The target is a bacterial DUF1476 domain-containing protein.

Target sequence: MSSFNDRKDAFENKFAHDEGLRFRVEARTCKLFGLWVAEQLGLNGADATTYAGEVVAANLEEAGFDDVKRKVRPDIDAKGLDISDHMLDTMLDQFAQTAKEQIMAE

Starting antibody Fv, numbered sequentially along each chain: VH: QITLKESGPTLVKPTQTLTLTCTVSGFSLEPGFINWIRQPPGKALEWLGVIYKFRPPAYNAAFMSRLTITKDNSKNQVVLTMNNMDPVDTATYYCARTVFDDDKIPSPYWGQGTLVTVSS VL: DIQMTQSPSSLSASVGDRVTITCKASQHSNHLFAWYQQKPGKAPKLLIYDTDKLETGVPDRFSGSGYGTDFTFTISSLQPEDIATYFCQHLGRRTLTFGQGTKLEIK

The predicted pose of the binder on its target:
Amino acid sequence: MSSFNDRKDAFENKFAHDEGLRFRVEARTCKLFGLWVAEQLGLNGADATTYAGEVVAANLEEAGFDDVKRKVRPDIDAKGLDISDHMLDTMLDQFAQTAKEQIMAE
Amino acid sequence: QITLKESGPTLVKPTQTLTLTCTVSGFSLEPGFINWIRQPPGKALEWLGVIYKFRPPAYNAAFMSRLTITKDNSKNQVVLTMNNMDPVDTATYYCARTVFDDDKIPSPYWGQGTLVTVSS
Amino acid sequence: DIQMTQSPSSLSASVGDRVTITCKASQHSNHLFAWYQQKPGKAPKLLIYDTDKLETGVPDRFSGSGYGTDFTFTISSLQPEDIATYFCQHLGRRTLTFGQGTKLEIK
Repeated sequence: MSSFNDRKDAFENKFAHDEGLRFRVEARTCKLFGLWVAEQLGLNGADATTYAGEVVAANLEEAGFDDVKRKVRPDIDAKGLDISDHMLDTMLDQFAQTAKEQIMAE
Repeated sequence: QITLKESGPTLVKPTQTLTLTCTVSGFSLEPGFINWIRQPPGKALEWLGVIYKFRPPAYNAAFMSRLTITKDNSKNQVVLTMNNMDPVDTATYYCARTVFDDDKIPSPYWGQGTLVTVSS
Repeated sequence: DIQMTQSPSSLSASVGDRVTITCKASQHSNHLFAWYQQKPGKAPKLLIYDTDKLETGVPDRFSGSGYGTDFTFTISSLQPEDIATYFCQHLGRRTLTFGQGTKLEIK
């Protein structure tokens, strides 16, 4: 209990001050997000993995998730999916939290 | 076994256009990303660009005005075109595959490289 | 973009020696770091990825570490087959950046 809380507090402090750790969490976030978008697009197997990898690569071009949203928006629209920018931001926030938890556990 | 092999001319005159082909075996191009990287003699590796499945190619800003990367999935080939060659462009040119199976990079699959000399 | 400064540029060591090579990034960063081995006439071979993770099939005498601006590659006990040039690489937001290389020779 206290050991878990101490580990979480140490991770959050490192996360706040470690640009490399934030970059790793952003990359994992983009992977999880890309897999979710691939699922919405009906992609499976190797195509889903490739799509997610390209979403991660889009994040390498600028900080934040604007590149990622620009990457996926045309694909979503071409499929006629009713997924708003607010939904994209909500999913990115959820996957960012999941990514932090996954990285902390590593 | 996944392999990559670069082919094309080994000697190019200044101002000419270089065209190199990367032929990929042991996997389909569609699940992976192909980079072009060069190494001038005795110098560091320089990333030139990458070609994707679902998005346009990306290029190193220092080279993007002279550089085009295209692919032919039916032949498992990626083509590098570099205009207006200069003796400083003399280098060994590699193609290399990057795989994003999770959030990690780079991938370990490199071609053997081909030396391109730019000389009168 | 981040500039990489790798040192030393060349190194002579004996079989069994501990060898250390460093790379310094021009900015404070813990971006993804990799180390490559390149033998004459051959393509680079990935040894270490993600700063400290060993690539599959790479002997455990190779290791990596670092944070901030300082990154280190170590061969714990040099073997004759380790004669090569070694490069660091980091993944930036816009480009891949490689160190200048360290040529390792046997005394």

All structures and binding effects described here are computed predictions, not measurements.

## Step 1: Heavy Phe33 to Arg

Heavy Phe33, in CDR-H1, rests against target Gly53 and Glu54. Can swapping it for Arg be expected to benefit binding?

Result: No, it is predicted to be highly detrimental. The variant cannot be placed reliably on the target, so the starting design remains the baseline. A flexible, charged side chain may be a poor substitute for a flat ring lying over glycine.

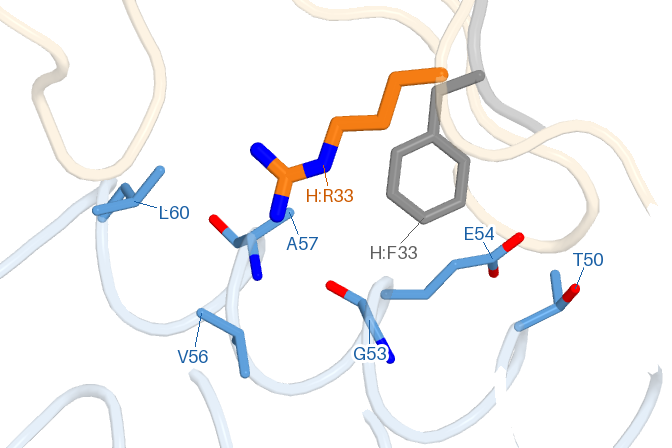
Heavy Phe33 (gray) to Arg (orange), overlaid on the baseline pose, with target residues including Gly53 and Glu54 in blue. Dashes in these pictures mark polar contacts in a single prediction; some don't hold up in repeat predictions, and the text doesn't count them.

## Step 2: Light Arg93 to Lys

Light Arg93, in CDR-L3, grazes target Glu61 and Glu62. Does a swap to Lys weaken the predicted interaction?

Result: No, the modelled interaction is essentially unaffected, and the baseline stays. Lys settles against target Glu61 and keeps the positive charge, which may explain why little changes.

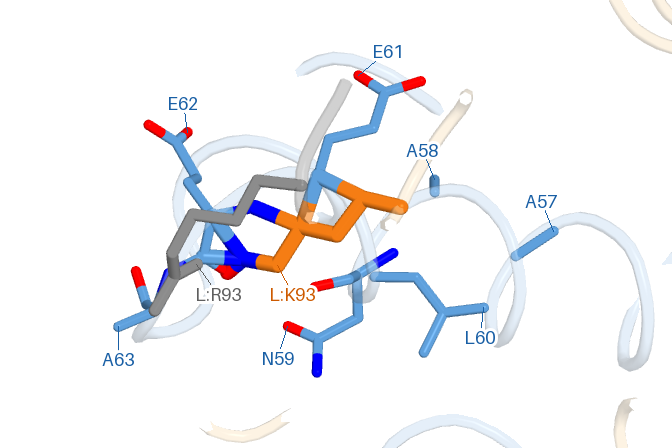
Light Arg93 to Lys near target Glu61 and Glu62, with the earlier binder overlaid on the new pose.

## Step 3: Heavy Arg55 to Gly

Heavy Arg55, in CDR-H2, lies against target Glu54 and Lys71, and its backbone hydrogen-bonds to that glutamate. Is Gly here predicted to make a better binder?

Result: No, it comes out about the same, and the swap is not kept. Gly loses the packing but retains the backbone hydrogen bond, suggesting that the Arg side chain adds little overall.

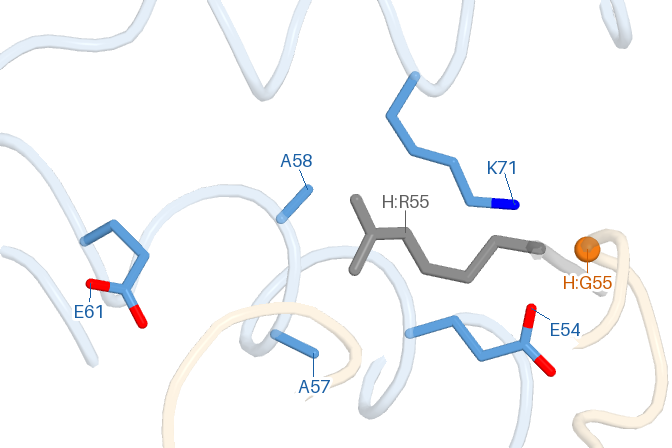
Heavy Arg55 to Gly beside target Glu54 and Lys71.

## Step 4: Heavy Arg55 to Asn

The same heavy Arg55, touching target Glu54 and Lys71, now becomes Asn. Good or bad for predicted binding?

Result: Good, and this variant becomes the baseline. Asn preserves the old contacts and adds a hydrogen bond to target Lys71. Elsewhere, light His28 gains one to target Glu19. A neutral amide can accept a hydrogen bond from lysine, which neither Arg nor Gly offers through a side chain, and this plausibly accounts for the gain.

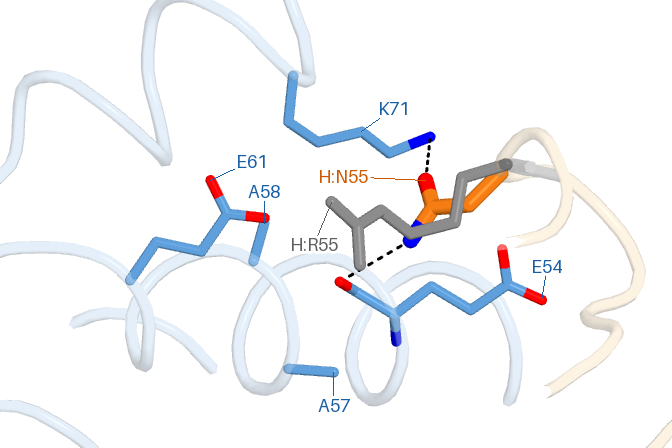
Heavy Arg55 to Asn beside target Glu54 and Lys71.

## Step 5: Heavy Phe54 to Met

Heavy Phe54, in CDR-H2, nestles among target Leu43, Asp47, Thr50, Tyr51 and Glu54, with a backbone hydrogen bond to the last. Can Met here be regarded as beneficial for modelled binding?

Result: No, the prediction is far worse, and Phe stays. No trustworthy bound arrangement emerges. Met is also hydrophobic, so the site probably depends on the ring's breadth and rigidity.

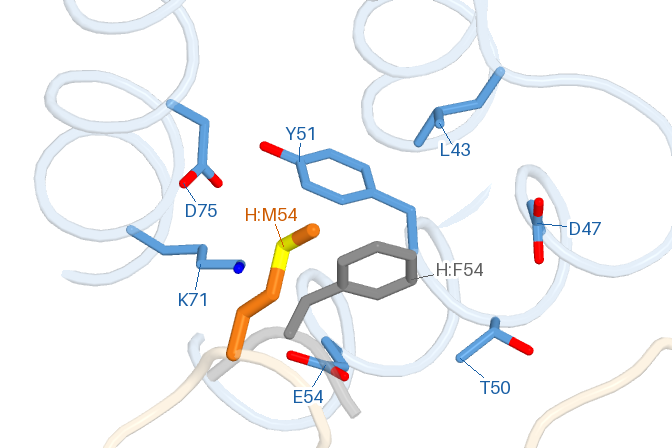
Heavy Phe54 to Met among target Leu43, Thr50, Tyr51 and Glu54.

## Step 6: Heavy Tyr52 to Trp

Heavy Tyr52, in CDR-H2, leans on target Glu54. Is swapping it for Trp expected to weaken the interaction?

Result: No, predicted binding hardly moves, and the baseline holds. Trp keeps target Glu54 and reaches Ala57. Heavy Glu30 loses a close approach to the like-charged target Asp47, while light His28 stops packing against target Glu19. A larger aromatic ring appears to fit without a net advantage.

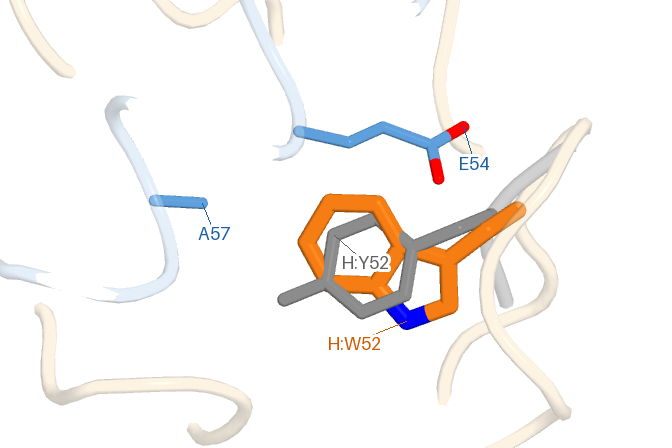
Heavy Tyr52 to Trp with target Glu54 and Ala57.

## Step 7: Heavy Phe100 to Asp

Heavy Phe100, in CDR-H3, covers target Gly53. Does Asp make this a better binder in the prediction?

Result: No, a far worse one, with no dependable placement on the target, so Phe is retained. Glycine leaves a flat patch of helix exposed for a ring to cover. A short carboxylate likely gives up that packing and is costly to withdraw from water.

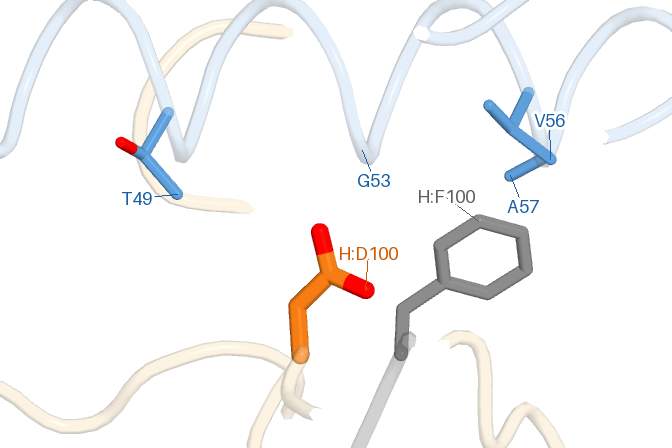
Heavy Phe100 to Asp, overlaid on the baseline pose near target Gly53 and Val56.

## Step 8: Heavy Phe54 to Val

Heavy Phe54 contacts target Leu43, Asp47, Thr50, Tyr51 and Glu54. Good or bad for modelled binding: a swap to Val?

Result: Bad, and the baseline is unchanged. Val keeps the backbone hydrogen bond to target Glu54 but loses the ring's packing, and the binder shifts. Heavy Tyr52 now reaches target Ala57, and light Arg93 meets target Phe23 and forms a salt bridge with target Glu26. Heavy Asp102 loses its packing with target Arg28, as does light Leu32 with target Leu60. Val seems too small to fill the site.

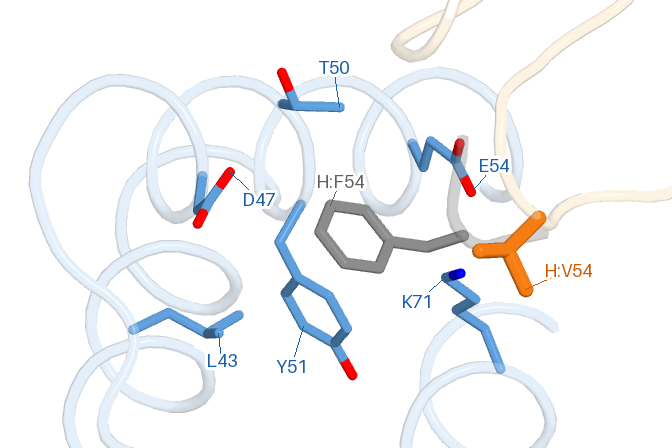
Heavy Phe54 to Val among target Leu43, Thr50, Tyr51 and Glu54.

## Step 9: Light Asn30 to Ile

Light Asn30, in CDR-L1, sits against target Phe23. Can Ile be expected to improve engagement of the target?

Result: No, the swap is predicted to be inconsequential and is set aside. Ile only brushes target Phe23, Leu60 and Glu61, and light His31 loses contact with target Gly20. Extra hydrophobicity probably brings little without a snug fit.

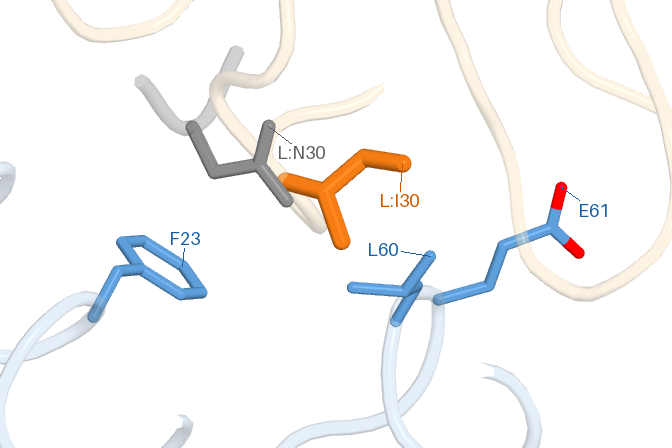
Light Asn30 to Ile with target Phe23, Leu60 and Glu61.

## Step 10: Heavy Phe54 to Lys

The ring of heavy Phe54 spans target Leu43 and the helix face from Asp47 to Glu54. Does swapping it for Lys weaken the computed interaction?

Result: Yes, it is predicted to weaken it sharply, and the baseline stands. The binder's position becomes uncertain. Although target Asp47 and Glu54 are close, a complementary charge apparently cannot replace the ring's packing.

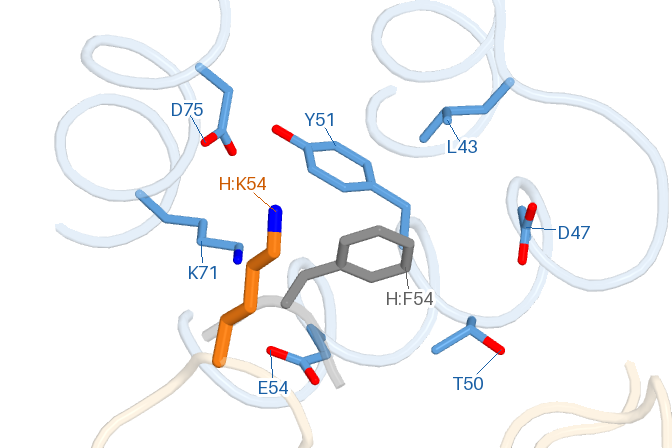
Heavy Phe54 to Lys near target Asp47, Tyr51, Glu54 and Asp75.

## Step 11: Heavy Phe54 to Asn

Heavy Phe54, whose contacts include target Leu43, Thr50 and Tyr51, is swapped for Asn. Should we expect a better binder?

Result: No, a much worse one is predicted, and the swap is dropped. There is no reliable complex to inspect. Together with Met, Val and Lys, this small polar residue points to a need for a broad aromatic surface.

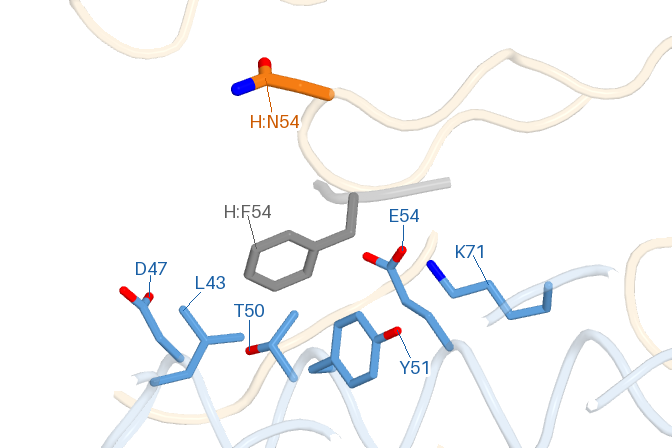
Heavy Phe54 to Asn, overlaid on the baseline pose near target Leu43, Thr50 and Tyr51.

## Step 12: Light Arg94 to Tyr

Light Arg94, in CDR-L3, makes no consistent contact with the target. Good or bad for predicted binding: Tyr in its place?

Result: Neither good nor bad, so Arg stays. Tyr skims target Ala57 and Ala58, and light Arg93 gains a backbone hydrogen bond to target Glu61. These additions may be too marginal to matter.

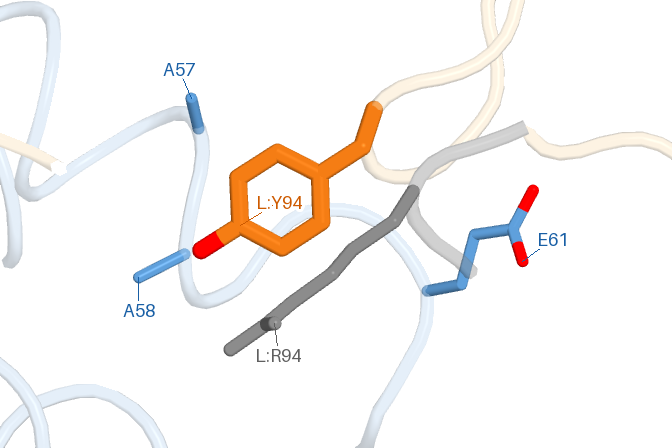
Light Arg94 to Tyr with target Ala57, Ala58 and Glu61.

## Step 13: Light Arg93 to Ile

In the current baseline, light Arg93 rests on target Glu61. Can a swap to Ile be regarded as beneficial for predicted binding?

Result: Yes, it is computed to be beneficial, and it joins heavy Asn55 in the baseline. Ile gives up the contact with target Glu61 and only grazes target Leu60. The contacts do not explain the improvement.

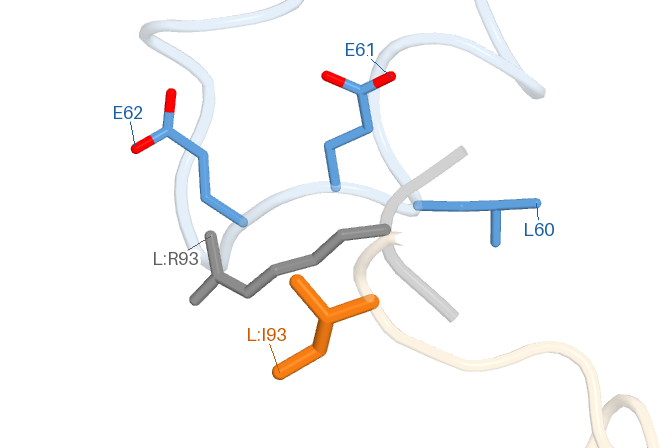
Light Arg93 to Ile with target Leu60, Glu61 and Glu62.

## Step 14: Heavy Tyr52 to Leu

Heavy Tyr52 holds its ring against target Glu54. Does Leu weaken the modelled interaction?

Result: Yes, it is predicted to weaken it greatly, and Tyr is kept. Leu still touches target Glu54, but the surroundings change. Heavy Asn55 loses its hydrogen bond to target Lys71 and trades packing for a hydrogen bond at target Glu54, while heavy Phe33 leaves target Gly53. New contacts from heavy Phe54 to target Lys71 and from heavy Asp102 to target Lys31 do not compensate. Since Trp is tolerated, an aromatic ring here may help position its neighbours.

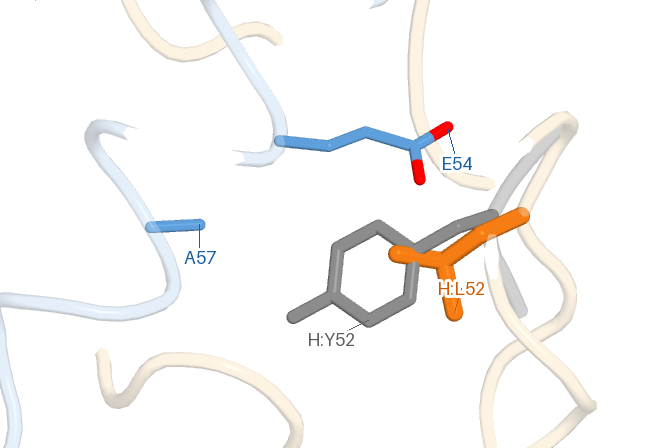
Heavy Tyr52 to Leu with target Glu54 and Ala57.

## Step 15: Heavy Ile105 to Leu

Heavy Ile105, in CDR-H3, touches target Ala57. Is its isomer Leu predicted to make a better binder?

Result: Yes, it is, and the swap enters the baseline. Leu contacts target Val56 and Leu60 as well as Ala57. The gain comes even though heavy Lys104 nears the like-charged target Arg28, heavy Phe33 loses target Gly53 and Glu54, and light Leu32 loses target Phe23. Branching farther from the backbone probably lets Leu cover more of this hydrophobic patch.

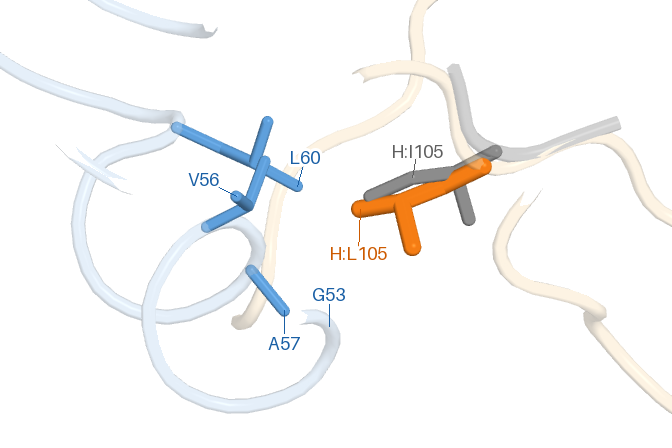
Heavy Ile105 to Leu with target Val56, Ala57 and Leu60.

## The resulting design

The best design carries heavy Arg55 to Asn, light Arg93 to Ile and heavy Ile105 to Leu, and is predicted to bind far better than the start.

Its sequence: VH: QITLKESGPTLVKPTQTLTLTCTVSGFSLEPGFINWIRQPPGKALEWLGVIYKFNPPAYNAAFMSRLTITKDNSKNQVVLTMNNMDPVDTATYYCARTVFDDDKLPSPYWGQGTLVTVSS VL: DIQMTQSPSSLSASVGDRVTITCKASQHSNHLFAWYQQKPGKAPKLLIYDTDKLETGVPDRFSGSGYGTDFTFTISSLQPEDIATYFCQHLGIRTLTFGQGTKLEIK

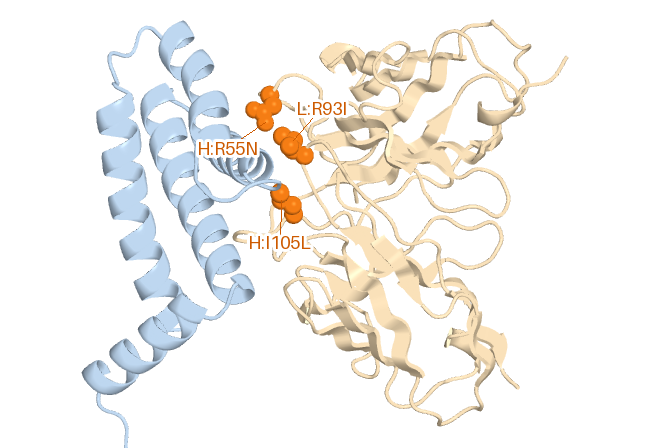
The whole complex, with the target pale blue, the binder pale orange and side chains that differ from the start as orange spheres.

## What this target wants

The predictions favor aromatic rings along the target helix running from Asp47 to Ala57. Heavy Phe54 has the strongest evidence, and heavy position 52 accepts Tyr or Trp. Heavy Phe33 and Phe100 also appear important, though each is compared only with a charged replacement.

Around these rings, they favor an amide at heavy 55 to hydrogen-bond with target Lys71, Leu at heavy 105 against target Val56, Ala57 and Leu60, and, for unclear reasons, Ile at light 93. The modelled complex also has salt bridges from heavy Asp102 to target Arg28 and Lys31 and from heavy Asp103 to target Arg28, though no step tests them.

The swaps to avoid are those that trade an interface ring for a charged, small polar or aliphatic side chain. Glancing new contacts, such as those at light 30 and 94, bring no predicted benefit.